# Shaping a two-helix minibinder against catalase

The starting design is a 64-residue minibinder that lays two helices across a largely helical, hydrophobic surface of its target, catalase.

Target sequence: MKLTNFWGHFCTIHIHKARVMKNCFRVGLIKQGLLHDLSKYSLEEFLPGVLYYQGNRSPNAAEREDKGFSKAWLHHKGRNKHHYEYWIDFTTDMSKGLVGHKMPLKYVIEMMMDRIAASKTYKGKNYTDASPWEYYIHSKNYMVIAPETRKLLEKLLLMLKNEGEKKTFFYIRHLLKKGDY

Starting design: DDIDLRRKAFKIADKELKKREKNLIKRLSKYTKDKKLVKKLVKKGFKKIPKFYKKQKKVVLKEN

Backbone model:
């Protein structure tokens, strides 16, 4: 086990988690912000994160290249309600295949905070308030996500793009007081 | 009360972090011969987590 990989991975998950927590705090999601991504400290996610540490891209991608799939990613999405993949299920209508169940509002918001933080990390100085929308557009066709959840996510991402972070987070604080969508 | 709920959330987070630290040390030690180094590194890393959040904690616990 390389010492530099250990510290590199530890710092990477720590910094990302802190960025998401900061966003969550701004909209009043205190507990969720504090508990965001704690599964990354599990052996199942932390050990592959160290062994496949790249510094400049996800260790899950490197694990997938080596093993054909990422056990760390499978563990992560199965334990984190802020990922839409957590809410994928069957239906009684066999013609529909797998479908997304409606995500609770607080987890849709945590998902959005996570996406903003990741976009800021990925884009660095090139980040704009349009960046999370642009990423969504590139990925939307393979997202198995409930129609109601997709509509809300798109509304919030477009609000971020068109009106900026301050107004969007203010709206989100009021939306969270209602608790439904 | 919102302040009491926020204080409770920080207490819960502290307990969860201590639990994760302990479990990670225990399980990672099975994958290395240098068990003292693993324990030292994990403890050092987890000790830093509250320091990173210190400023934000003061802000959210002072809101009315």
């Amino acid at each position: 086990m390389k010492l530099t990989n250990f510290w590199g991975h530890f710092c990477t998950i720590h910094i990302h988690k802190a960025r998401v927590m900061k966003n969550c705090f701004r909209v009043g999601l205190i507990k969720q912000g504090l508990l965001h991504d704690l599964s990354k400290y599990s052996l199942e996610e932390f050990l592959p994160g160290v062994l496949y540490y790249q510094g400049n891209r996800s260790p899950n991608a490197a694990e997938r290249e080596d093993k054909g799939f990422s056990k760390a990613w499978l563990h992560h999405k199965g334990r984190n309600k802020h990922h839409y993949e957590y809410w994928i299920d069957f239906t009684t209508d066999m013609s529909k295949g797998l479908v997304g169940h409606k995500m609770p509002l607080k987890y849709v918001i945590e998902m959005m905070m996570d996406r903003i933080a990741a976009s800021k990390t990925y884009k660095g100085k090139n980040y704009t308030d349009a960046s999370p929308w642009e990423y969504y557009i590139h990925s939307k066709n393979y997202m198995v996500i409930a129609p109601e959840t997709r509509k809300l996510l798109e509304k919030l991402l477009l609000m971020l793009k068109n009106e900026g972070e301050k107004k969007t987070f203010f709206y989100i604080r009021h939306l969270l007081k209602k608790g439904d969508y | 009360d919102d302040i009491d709920l926020r204080r409770k959330a920080f207490k819960i987070a502290d307990k969860e972090l201590k639990k994760r630290e302990k479990n990670l040390i225990k399980r990672l030690s099975k994958y290395t011969k240098d068990k003292k180094l693993v324990k030292k590194l994990v403890k050092k890393g987890f000790k830093k987590i509250p320091k990173f959040y210190k400023k934000q904690k003061k802000v959210v616990l002072k809101e009315n």

All structures and binding effects here come from computational prediction, not laboratory measurement.

Binder helix 1 runs from F10, set against target F25, I30 and L34, to R27, which forms a salt bridge with target E44. Helix 2 travels back from L41, on target L3 and F6, to V60, on target F25 and I30.

## Trial 1: R20L and L24N

The predicted verdict on R20L with L24N is strongly destabilizing for binding. Binder R20 had touched target L38 and hydrogen-bonded to its backbone, while binder L24 rested on target F46. Leucine cannot supply that bond and asparagine is a poor partner for a phenyl ring, but the variant has no reliable placement, so either explanation is an inference.

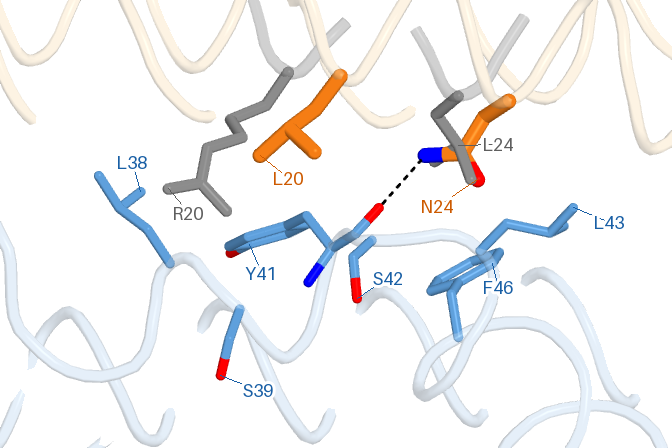
R20L and L24N near target L38 and F46, with old side chains in gray, new ones in orange and target residues in blue. The close-ups each come from a single predicted structure, whose polar contacts are dashed; the text goes by what most predictions agree on, which may be fewer bonds.

## Trial 2: A13G, R20Y and Y31V

The A13G, R20Y and Y31V variant is predicted to bind better and becomes the best design so far. Binder Y20 gives up the backbone hydrogen bond but spreads across target L38, S39 and Y41. The smaller G13 and V31 only graze their target neighbours, including L34 and L43 respectively. The broad ring is the likeliest source of the gain, although it is not tested alone.

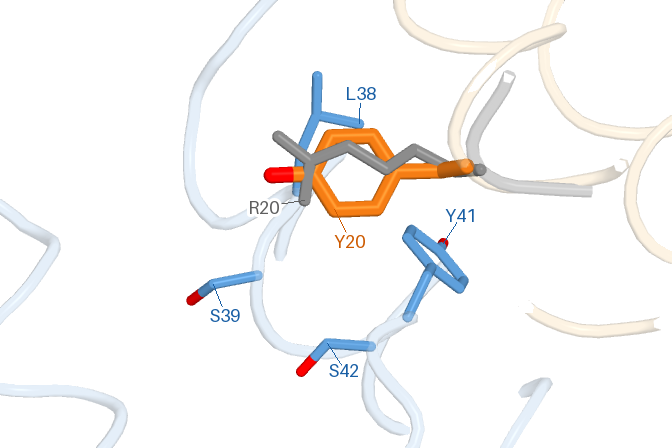
R20Y beside target L38, S39, Y41 and S42.

## Trial 3: D14N and G45M

Relative to the best design so far, D14N with G45M is predicted to favor complex formation, and both swaps carry forward. Binder position 14 has no lasting contact either way. Where glycine merely brushed target W7 and F10, binder M45 reaches among target F6, F10, Y41 and F46, suggesting that a flexible, nonpolar chain fills an aromatic hollow. Nearby contacts rearrange too: binder K48 gains target F10 as binder F46 loses it.

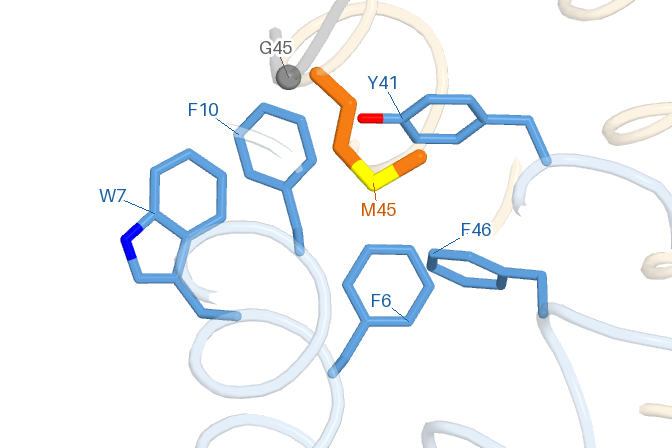
G45M among target F6, W7, F10, Y41 and F46.

## Trial 4: R27Y and V60Y

R27Y with V60Y is computed to be strongly destabilizing for binding, and no convincing complex emerges. Tyrosine cannot replace the salt bridge from binder R27 to target E44, and it may be too large where binder V60 meets target F25 and I30.

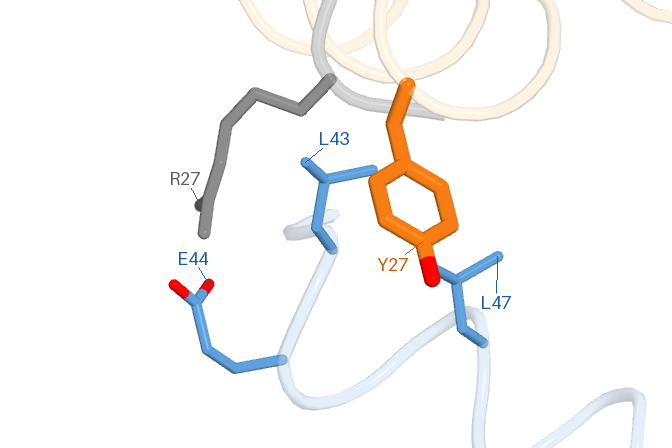
R27Y near target L43, E44 and L47.

## Trial 5: R6Q, A9I and F10M

The R6Q, A9I and F10M variant is expected to bind far worse, and its placement is uncertain. The original residues together cover target F25, I30, K31 and L34. Isoleucine may crowd the space that alanine fits, while methionine gives up a flat packing face.

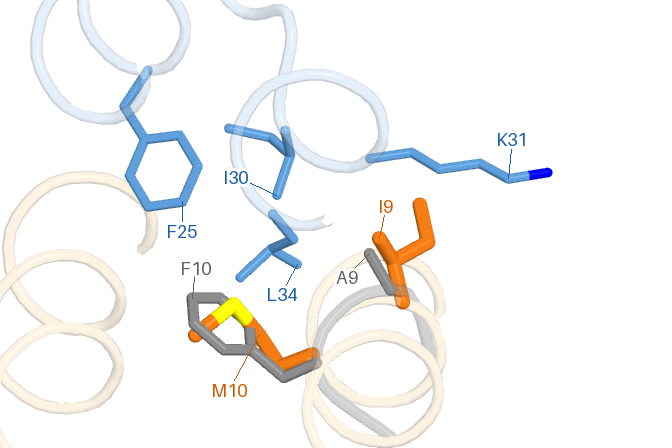
A9I and F10M beside target F25, I30, K31 and L34.

## Trial 6: E16I, L28Y and M45W

Together, E16I, L28Y and M45W strongly disfavor the modelled complex, leaving no dependable pose. Binder E16 had rested on target L35, and binder L28 on target L43. Rigid tryptophan may overfill the hollow that binder M45 occupies, though the other swaps could also contribute.

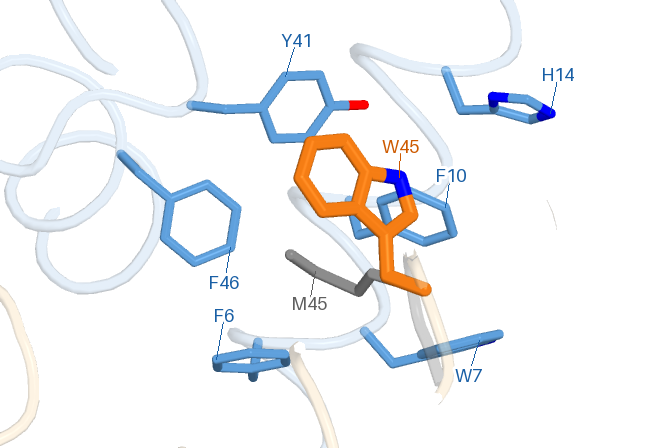
M45W laid onto the earlier design's pose, among target F6, F10, Y41 and F46.

## Trial 7: R6Q, L24Y and Y53L

For R6Q, L24Y and Y53L, the prediction is a large loss of binding, with no settled geometry. Binder Y53 had nestled against target K17, M21 and L34, hydrogen-bonding to K17 and the L34 backbone. Leucine can make neither bond, a plausible cost, but the accompanying swaps also alter the partners of target I30 and F46.

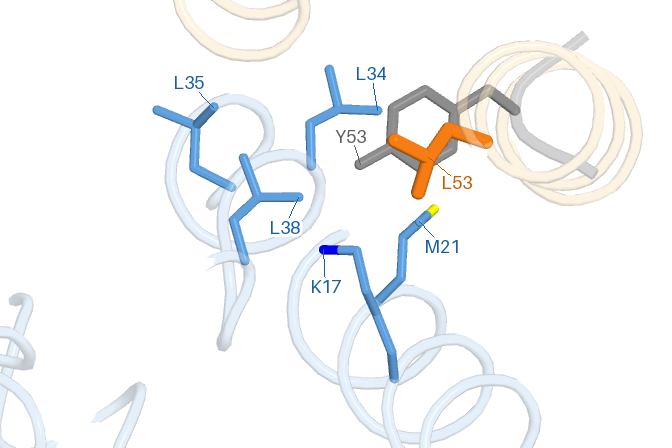
Y53L near target K17, M21 and L34.

## Trial 8: L41W, M45L and F46M

The L41W, M45L and F46M variant is predicted to bind far worse and cannot be placed reliably. These binder positions face the patch formed by target L3, F6, F10, Y41 and F46. Every replacement is still hydrophobic, which suggests that this patch also selects for shape.

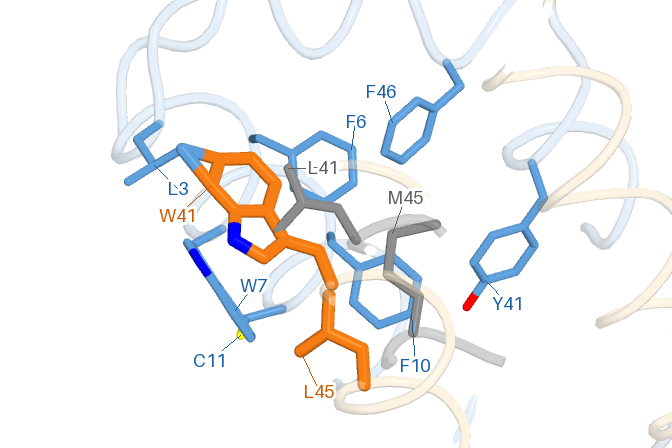
M45L and L41W near target L3, F6, F10, Y41 and F46.

## Trial 9: R6N and F52H

Against the best design so far, R6N with F52H is predicted to disfavor complex formation strongly. The shorter binder N6 scarcely reaches target I30. Binder H52 keeps target A18 and M21 and trades K22 for H14, which binder I49 no longer touches. Lost reach at position 6 or added polarity at 52 could be responsible.

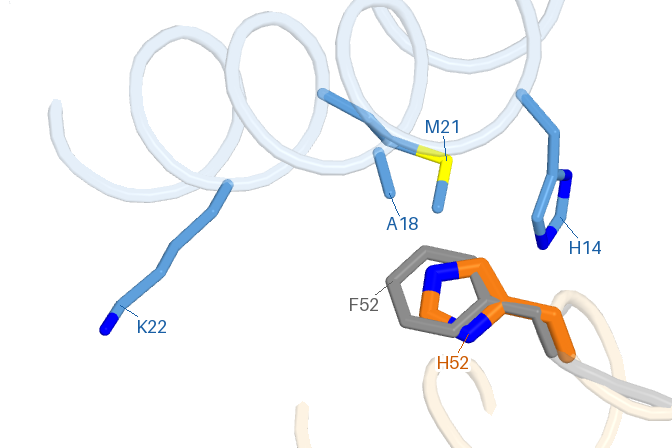
F52H beside target H14, A18, M21 and K22.

## Trial 10: F52W, Y53M and Q56I

The computed verdict on F52W, Y53M and Q56I is strongly destabilizing, with no trustworthy bound arrangement. The original side chains line the target helix from K17 to F25. Methionine lacks the hydrogen-bonding hydroxyl of binder Y53, and the bulkier or branched neighbours may fit poorly.

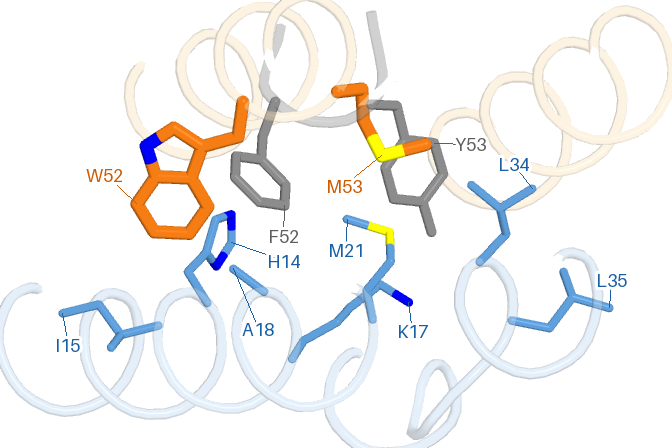
Y53M and F52W near target K17, A18, M21 and L34.

## Trial 11: I12W, Y20F and L41V

The I12W, Y20F and L41V variant is expected to bind far worse, and its pose is unresolved. The swaps add bulk by target K31, remove a hydroxyl from the ring near target S39 and S42, and shorten the side chain on target L3 and F6. Binder Y20 shows no hydrogen bond to the target, so the contacts do not single out its hydroxyl.

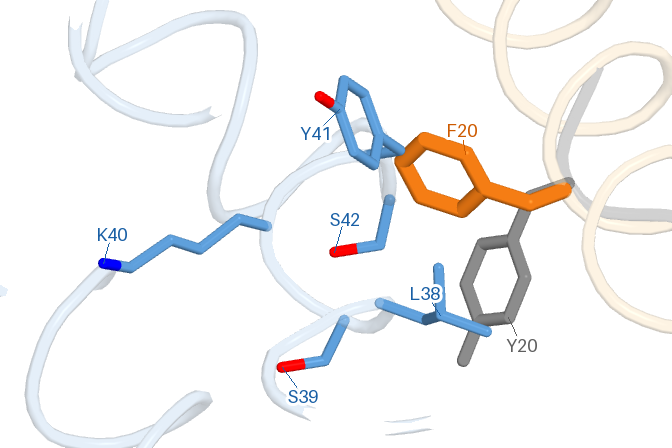
Y20F laid onto the earlier design's pose, beside target L38, S39, Y41 and S42.

## Trial 12: L17I, L24R and L41K

Combining L17I, L24R and L41K strongly disfavors the predicted complex, and no clear docking remains. Binder L17 only skimmed target L38. The likelier trouble is charge replacing leucine against nonpolar surface: binder position 24 faces target F46, and position 41 faces target L3 and F6.

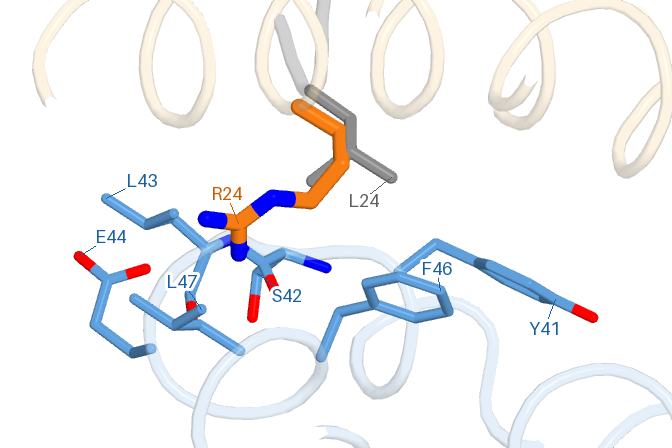
L24R laid onto the earlier design's pose, near target L43, E44 and F46.

## Trial 13: K44E and F52H

K44E with F52H is predicted to be about neutral for binding and is not carried forward. Binder E44 still lies against target W7, so the aliphatic stem may matter more than the charge. Binder H52 makes the same contacts as in trial 9, which points to R6N as the main liability there, unless K44E compensates here.

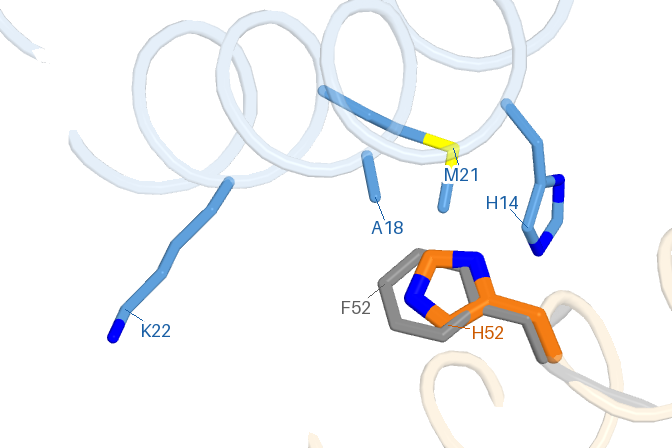
F52H with target H14, A18, M21 and K22.

## Trial 14: R6L, L24W and K48S

The R6L, L24W and K48S variant is predicted to bind worse. Binder L6 adds target F25, and binder W24 adds target L43 and a hydrogen bond to the target Y41 backbone. However, the pose shifts, binder F10 leaves target F25 and I30, and binder S48 loses target W7 and only grazes target F10. These losses appear to outweigh the local gains.

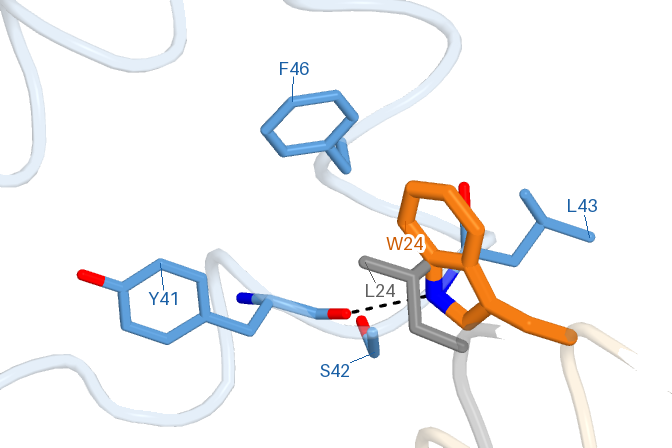
L24W beside target Y41, S42, L43 and F46.

## Trial 15: F46W and K48T

Compared with the best design so far, F46W with K48T is computed to disfavor binding strongly. Binder W46 still meets target Y41, but binder M45 no longer does, perhaps displaced by the larger ring. Threonine also seems too short to cover target W7 and F10 as lysine did.

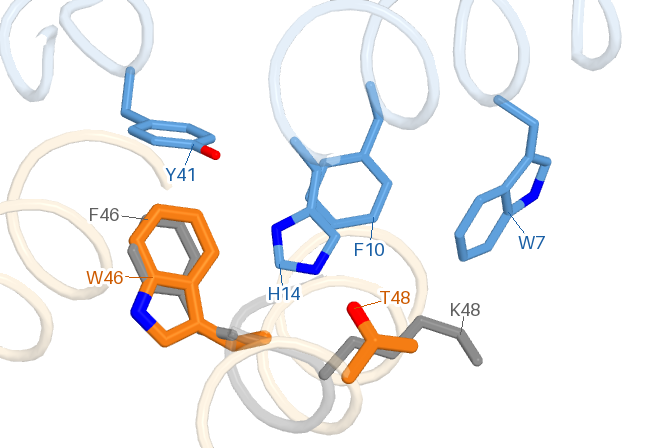
K48T and F46W near target W7, F10, H14 and Y41.

## Trial 16: E16P, L28E and L41D

The prediction for E16P, L28E and L41D is severe destabilization, without a credible pose. Proline probably disrupts binder helix 1, while the new carboxylates would be costly to bury against target L43, L3 and F6.

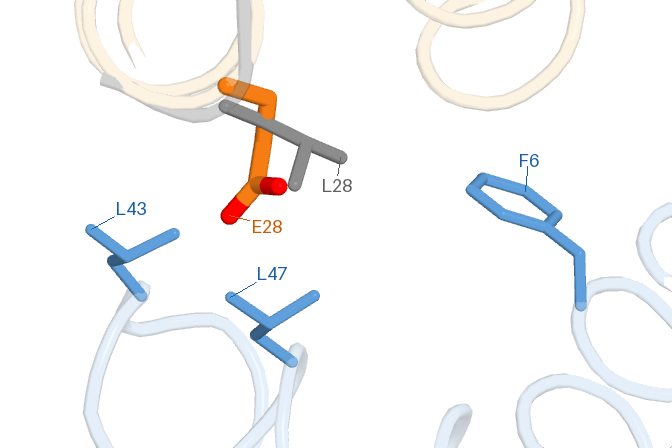
L28E laid onto the earlier design's pose, near target F6, L43 and L47.

## Trial 17: Y20R, R27K and K48F

The Y20R, R27K and K48F variant is predicted to bind far worse. Binder R20 retains only target L38, and binder K27, though still positive, loses the salt bridge to target E44. Binder F48 keeps target W7 and F10, so the first two swaps are the likelier causes.

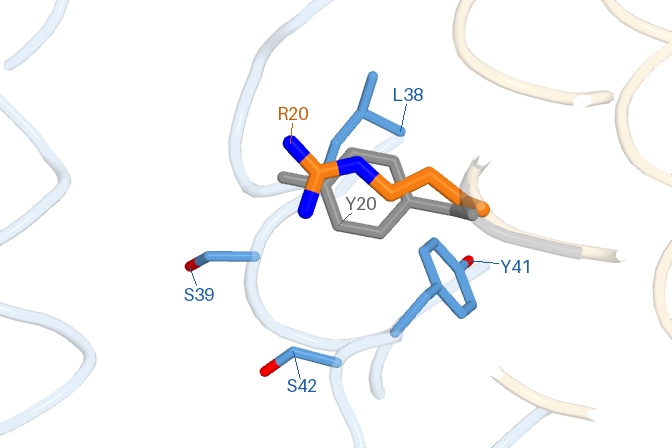
Y20R beside target L38, S39, Y41 and S42.

## What this target wants from a binder

The best design overall comes from trial 3 and carries A13G, D14N, R20Y, Y31V and G45M. It is predicted to bind far better than the start, with a confidently modelled interface.

Final design: DDIDLRRKAFKIGNKELKKYEKNLIKRLSKVTKDKKLVKKLVKKMFKKIPKFYKKQKKVVLKEN

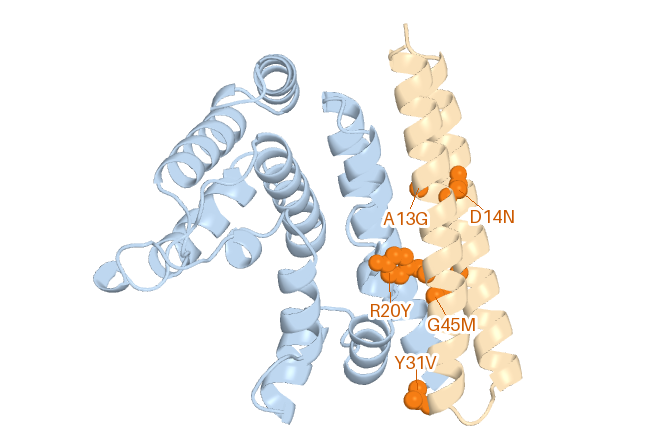
The final complex, with the target in pale blue, the binder in pale orange and side chains that differ from the start as orange spheres.

Because the swaps come in groups, preferences at single positions remain inferences. On binder helix 1, the predictions favor tyrosine at 20 across target L38 to S42, phenylalanine at 10 beside a small residue at 9, and leucines at 24 and 28. Arginine's reach seems useful at binder positions 6 and 27, against target I30 and E44 respectively.

On binder helix 2, they favor flexible M45 in the aromatic hollow, flanked by L41 and F46, along with a long side chain at 48 and the hydrogen-bonding Y53. Binder I49, Q56 and V60 complete the packing, while positions 44 and 52 appear to allow some variation.

The predictions argue against charge in place of the interface leucines, proline within a helix, short side chains at 6 or 48, and extra bulk where the fit is already close.